Q: What is the starting design, and how does it sit on its target?

The target is a DUF1413 domain-containing protein from Aeromonas, possibly just one domain of it: MNMLNTAQIAQAQQLVDNMAKGTYTVKQIFGTSWANVPKKNLYGKCFKDAVMNGKINNIGFNTIKSNNHNVYDIK

The binder is a nanobody, numbered sequentially along its chain: QVQLQESGGGLVQAGGSLRLSCAASGSISSINRMGWYRQAPGKQRELLASISSDGDTNYADSVKDRFTISRDNAKNTVYLQINSLKPEDTAVYYCNSLVLLPSGSFRQYWGQGTQVTVSS

A: In the binder's CDR1, Asn32 hydrogen-bonds to the target's Ser33 and Phe30 backbone, while Arg33 bonds to the backbone of target Asn18 and Ile29. In CDR2, Ser53 and Asp54 meet target Thr32, and Asn58 rests on target Tyr24. CDR3 lies along the target helix bearing Gln11, Gln14, Leu15 and Asn18, and framework residues Tyr37 and Leu47 cover target Asn18 to Ala20. All structures and binding outcomes here are computer predictions, not measurements.

Q: What does the binder swap Asp56Phe do to the strength of the complex?

A: It is predicted to strengthen it greatly. Asp56 in CDR2 has no lasting contact, whereas phenylalanine packs against target Tyr24 and Gln28, probably burying surface that a small charged group cannot. Binder Asn58 also gains a hydrogen bond to the target's Ala20 backbone. This mutant becomes the running best.

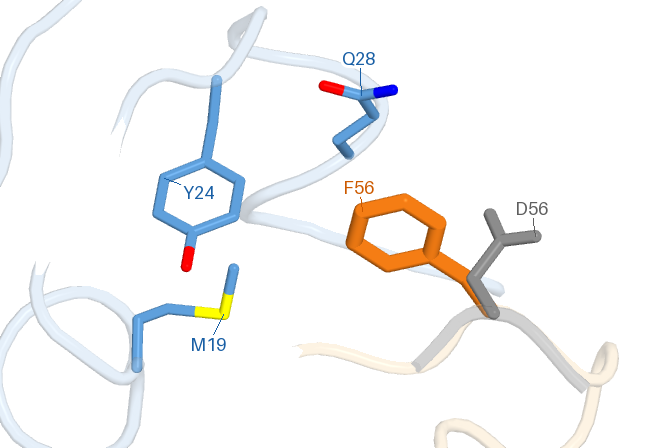
Asp56Phe beside target Met19, Tyr24 and Gln28, with the old side chain gray, the new one orange and target residues blue. Dashes in these pictures mark polar contacts in a single prediction; the text goes by what most predictions agree on, which may be fewer bonds.

Q: True or false: Asp54Leu with Leu98His makes the running best a weaker binder.

A: True, it is predicted to be far weaker. Asp54 rests on target Thr32, and Leu98 in CDR3 on target Asn18. The mutant has no reliable placement, so neither swap can be singled out, and both are dropped.

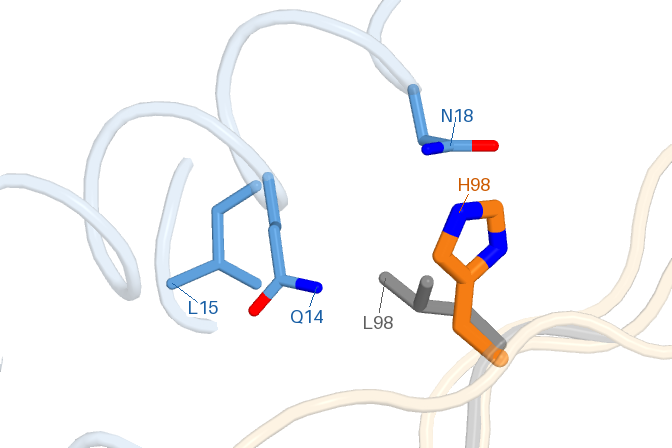
Leu98His, overlaid on the earlier pose, with target Gln14, Leu15 and Asn18.

Q: Does Tyr59Ser make a better or a worse binder?

A: Neither; predicted binding stays comparable. Either side chain at this CDR2 position only grazes target Ala20 and Lys21, so the ring seems to add little. Binder Asn58 gains a hydrogen bond to target Tyr24, without evident benefit. The running best keeps Tyr59.

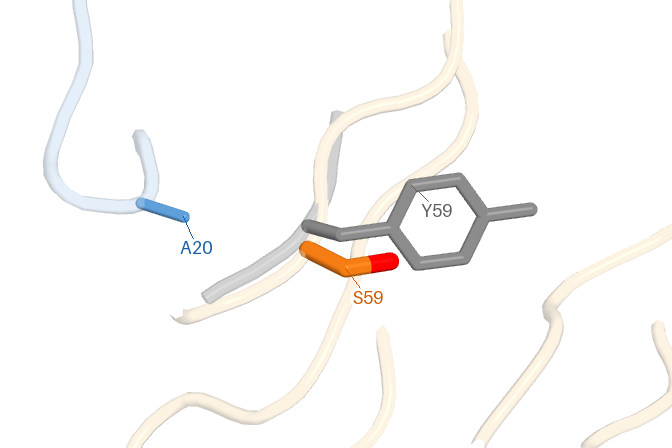
Tyr59Ser near target Ala20.

Q: What would you expect Arg33Ser to do to binding, if anything?

A: Probably weaken it severely. Arg33 lies against target Met19 and bonds to the backbone of target Asn18 and Ile29. Serine is presumably too short to bridge them, and the mutant finds no convincing pose. Arg33 stays.

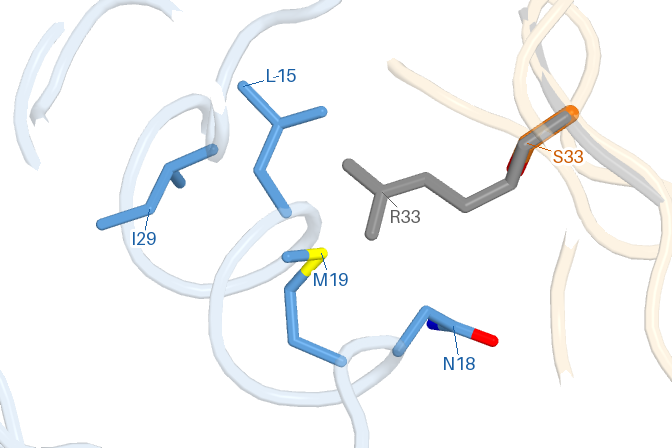
Arg33Ser, overlaid on the earlier pose, with target Leu15, Asn18, Met19 and Ile29.

Q: What do Ile28Thr and Phe56Asp together do to the complex?

A: They weaken it greatly in the prediction. Binder position 28 in CDR1 makes no stable contact either way, while Asp56 gives up the packing on target Tyr24 and Gln28. That reverses the earlier gain and is the likely cause. Neither swap is kept.

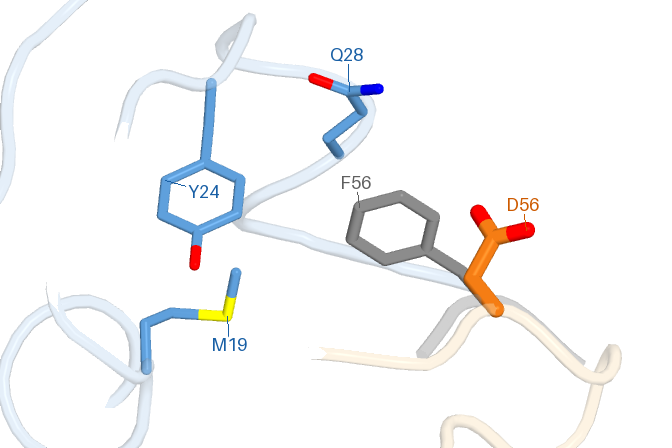
Phe56Asp with target Met19, Tyr24 and Gln28.

Q: True or false: Asp54His weakens binding.

A: True, predicted binding falls sharply. Aspartate sits against target Thr32, but with histidine no dependable pose emerges. The ring may be too bulky, or the negative charge may matter. Asp54 stays.

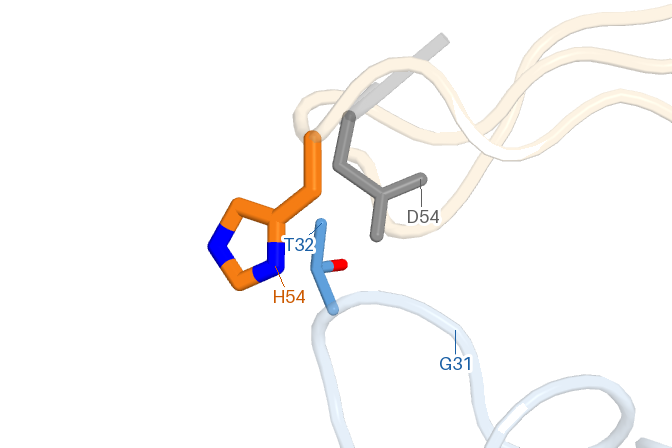
Asp54His with target Gly31 and Thr32.

Q: Is the Gln108Thr mutant a better or a worse binder?

A: A worse one, by prediction. Both residues only brush target Asn18, but binder Arg33 loses its bond to that residue's backbone. This CDR3 position may therefore support the interface indirectly. Gln108 is retained.

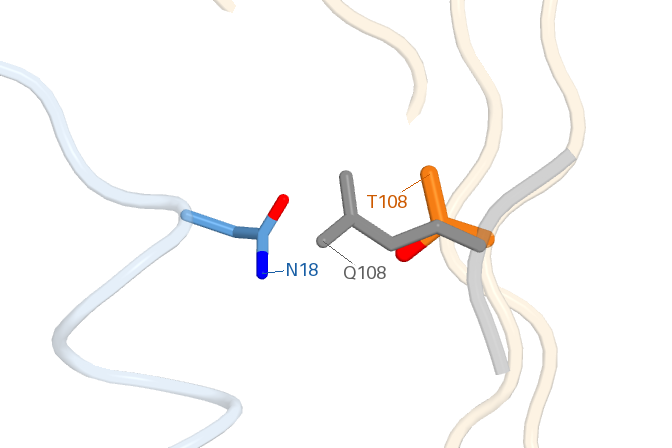
Gln108Thr near target Asn18.

Q: What would you expect from Leu98Tyr with Gln108Gly?

A: Probably much weaker binding. Leu98 packs against target Asn18 and Gln108 skims it, while the mutant cannot be placed with confidence. Tyrosine might crowd the site or glycine loosen the loop; the pair cannot separate these effects. Both are discarded.

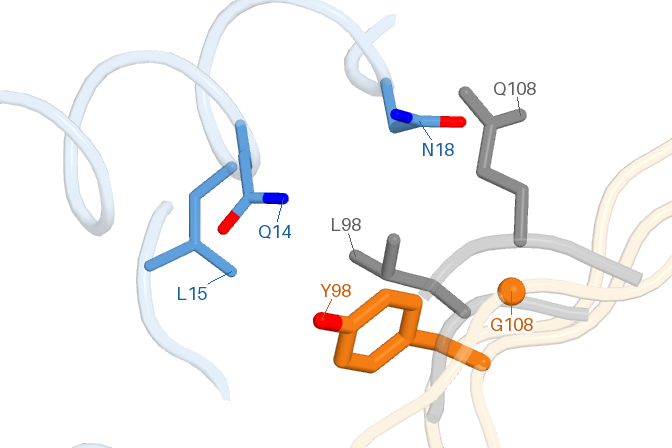
Leu98Tyr and Gln108Gly, overlaid on the earlier pose, with target Gln14, Leu15 and Asn18.

Q: What does Asn32His do to the strength of the complex?

A: It lowers the predicted strength considerably. Histidine keeps the bond to the target's Phe30 backbone, but trades the one to target Ser33 for packing on Gly31 and Ser33. That lost bond may be the cost, even though binder Arg33 gains one to the target's Leu15 backbone. Asn32 stays.

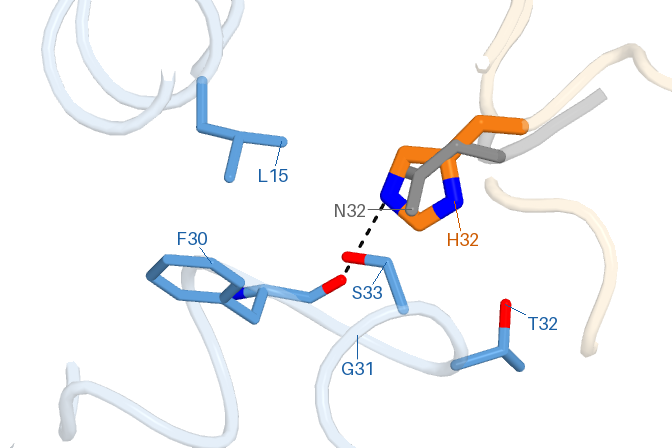
Asn32His with target Leu15, Phe30, Gly31, Thr32 and Ser33.

Q: True or false: Asp54Glu makes a weaker binder.

A: True, it is modelled as weaker. Glutamate keeps the charge and still packs on target Thr32, but binder Phe56 comes off target Tyr24 and Gln28. The extra length may shift CDR2, so charge alone seems insufficient. The swap is dropped.

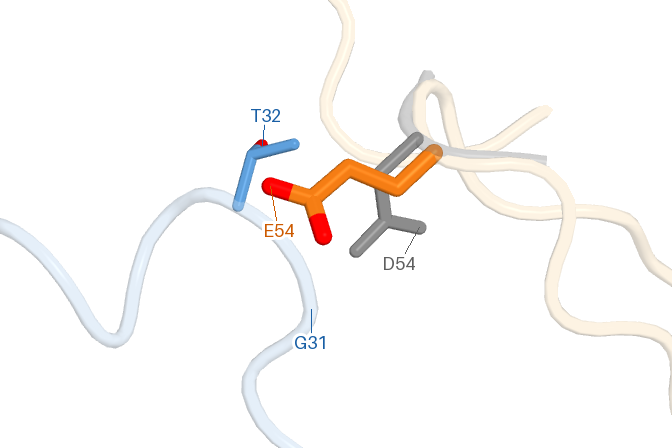
Asp54Glu with target Gly31 and Thr32.

Q: Does Asn32Asp give a better or a worse binder?

A: A much worse predicted binder. Aspartate bonds to target Ser33, including its backbone, but loses the target's Phe30 backbone, plausibly because it lacks asparagine's hydrogen-donating amide. Binder Arg33 picks up that backbone and releases target Asn18's. The running best is unchanged.

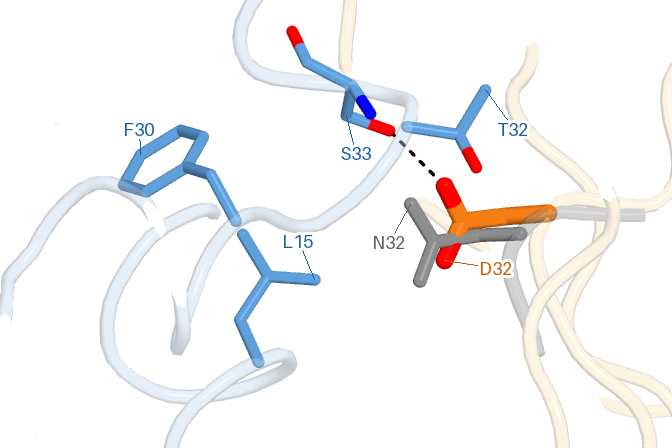
Asn32Asp with target Leu15, Phe30, Thr32 and Ser33.

Q: What would you expect Phe56Trp to do to binding?

A: Probably weaken it a great deal. Tryptophan still packs on target Tyr24 and Gln28 and adds Met19, so the contacts do not explain the loss. The larger ring may simply fit less well. Phe56 stays.

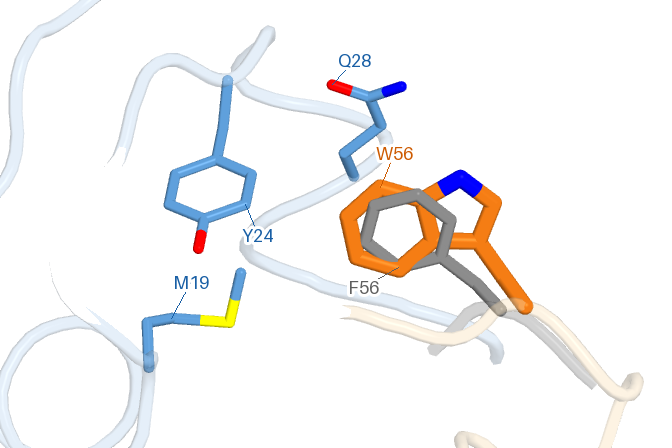
Phe56Trp with target Met19, Tyr24 and Gln28.

Q: What do Leu98Gly and Phe106Ile do to the complex?

A: They are predicted to weaken it heavily. Leu98 covers target Asn18, and Phe106 lies across target Gln11, Gln14 and Leu15. Shrinking both leaves no trustworthy pose, perhaps because CDR3 loses its hold on the helix, though each swap's share is unknown. Neither is kept.

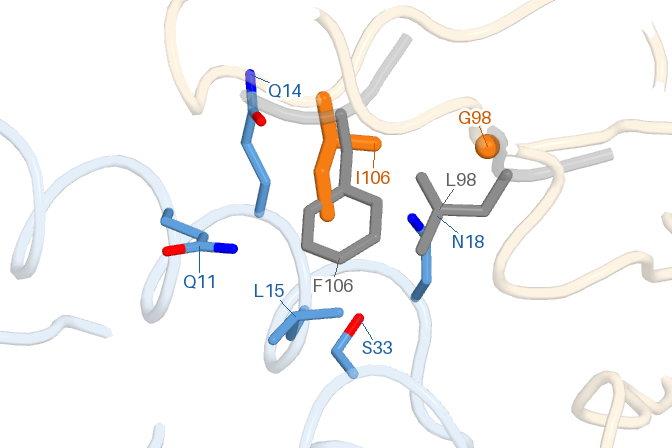
Phe106Ile and Leu98Gly with target Gln11, Gln14, Leu15, Asn18 and Ser33.

Q: True or false: Ser53Gly makes a weaker binder.

A: False, it is predicted to bind more strongly. Serine's hydrogen bond to target Thr32 gives way to a faint touch, while binder Arg33 gains a bond to the target's Leu15 backbone. Removing the side chain may let the loops settle more comfortably. This mutant is the new running best.

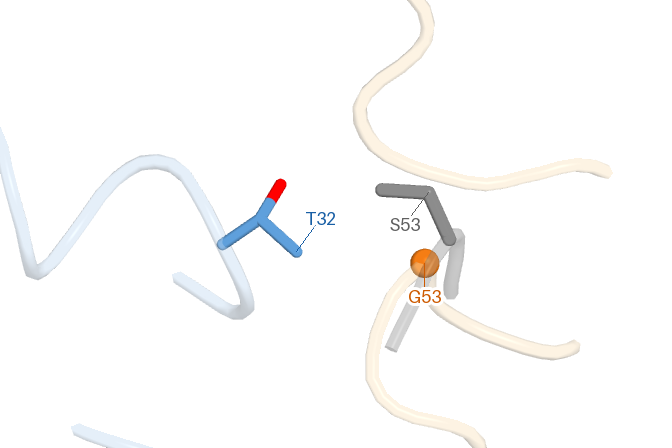
Ser53Gly beside target Thr32.

Q: Is the Asn32Tyr mutant better or worse?

A: Far worse in predicted binding. Asparagine's bonds to target Phe30 and Ser33 give way to no credible pose at all. A large ring probably cannot substitute for the compact amide. Asn32 stays.

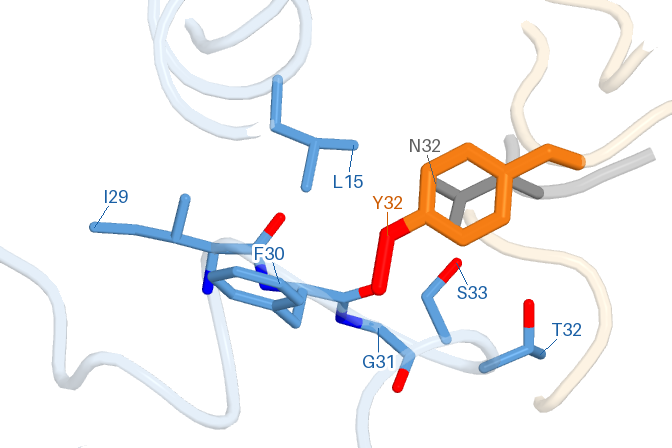
Asn32Tyr with target Leu15 and Ile29 through Ser33.

Q: What would you expect Phe106Asn to do?

A: Probably weaken binding drastically. Phe106 spreads over target Gln11, Gln14 and Leu15, with a backbone bond to Gln14, whereas the mutant has no settled placement. This lone swap suggests that the helix needs broad, nonpolar cover. Phe106 stays.

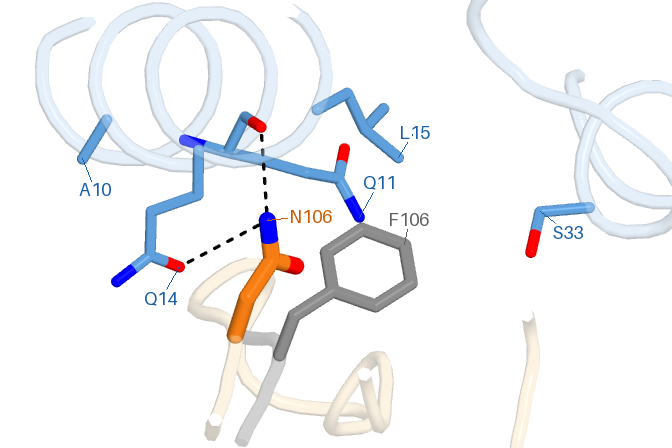
Phe106Asn with target Ala10, Gln11, Gln14, Leu15 and Ser33.

Q: What do Asn58Ser and Ser105Leu do to the strength of the complex?

A: They strengthen it, as modelled. Ser58 still packs on target Tyr24 and now hydrogen-bonds to it, replacing asparagine's bond to the target's Ala20 backbone. In CDR3, Ser105 hardly reaches target Gln14, but leucine packs on target Ala10 and Gln11, while binder Phe106 leaves Gln11. Either swap could be responsible, and both join the running best.

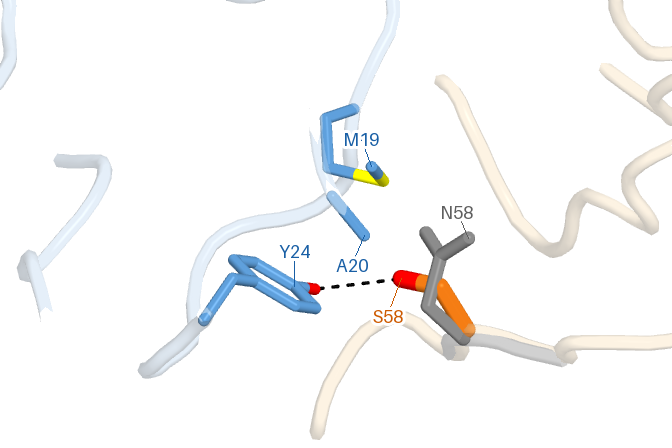
Asn58Ser with target Met19, Ala20 and Tyr24.

Q: True or false: Asn32Trp weakens binding.

A: True, it is predicted to be much weaker. Tryptophan keeps the bond to the target's Phe30 backbone and packs on target Thr32 and Ser33, but loses the hydrogen bond to Ser33. Binder Asp54, Phe56 and Phe106 all gain contacts, yet these apparently cannot replace asparagine's paired bonds. The swap is dropped.

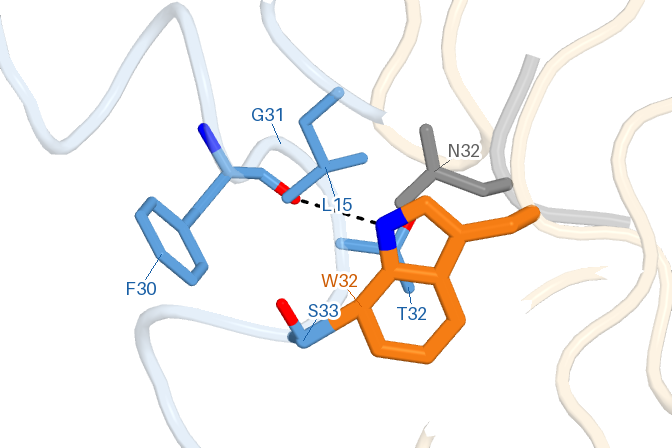
Asn32Trp with target Leu15, Phe30, Gly31, Thr32 and Ser33.

Q: Does Gly53Asn make a better or a worse binder?

A: A worse one, in the prediction. Asparagine presses on target Thr32, which glycine scarcely meets. Binder Leu105 gains contact with target Gln14, but binder Ser58 loses its bond to target Tyr24. Since serine also trails glycine, this spot seems to prefer no side chain. Gly53 stays.

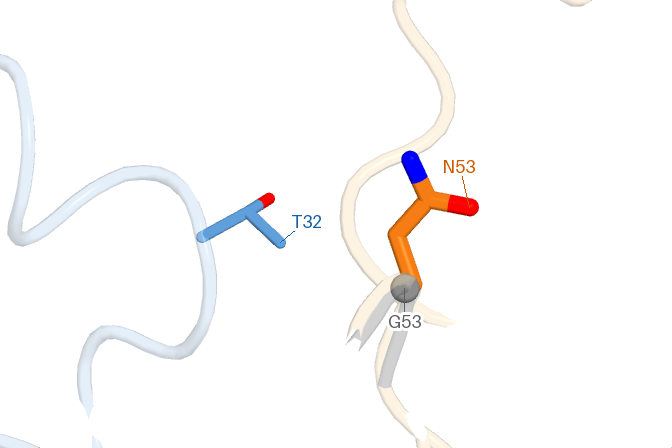
Gly53Asn beside target Thr32.

Q: Which design is best overall?

A: The one carrying Ser53Gly, Asp56Phe, Asn58Ser and Ser105Leu, which has a confidently modelled interface and is predicted to bind far better than the start.

Its sequence is: QVQLQESGGGLVQAGGSLRLSCAASGSISSINRMGWYRQAPGKQRELLASISGDGFTSYADSVKDRFTISRDNAKNTVYLQINSLKPEDTAVYYCNSLVLLPSGLFRQYWGQGTQVTVSS

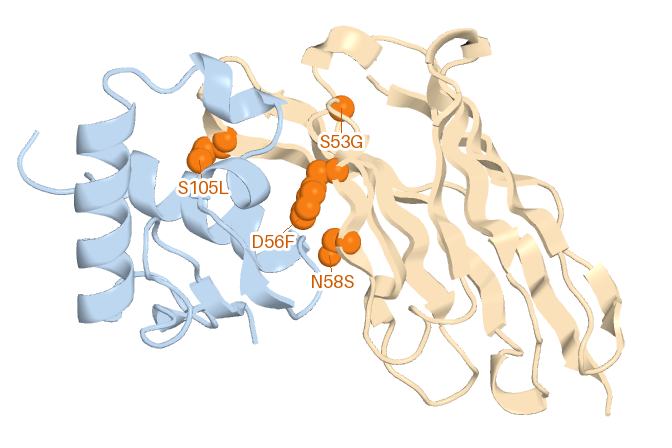
The final complex, with the target pale blue, the binder pale orange and side chains that differ from the start as orange spheres.

Q: What does this target want from a binder?

A: The predictions favor precise hydrogen bonding from CDR1: Asn32 to the target's Phe30 backbone and Ser33, and a long Arg33 to the backbone of target Leu15, Asn18 and Ile29. They also favor nonpolar cover from Phe56 on target Tyr24 and Gln28, and from Phe106 on target Gln14 and Leu15.

Near target Thr32, the binder does best with Gly53 and a short Asp54. Its Ser58 and Leu105 are favored as a pair. Around target Asn18, binder Gln108 is worth keeping, as is Leu98, though that is only ever swapped in company. Binder Tyr37 and Leu47 contribute contacts but are untested.

The predictions argue against rings or an acid at binder position 32, a short side chain at 33, longer or bulkier ones at 53 and 54, aspartate or tryptophan at 56, and a small polar residue at 106. Extra contacts alone do not ensure stronger predicted binding.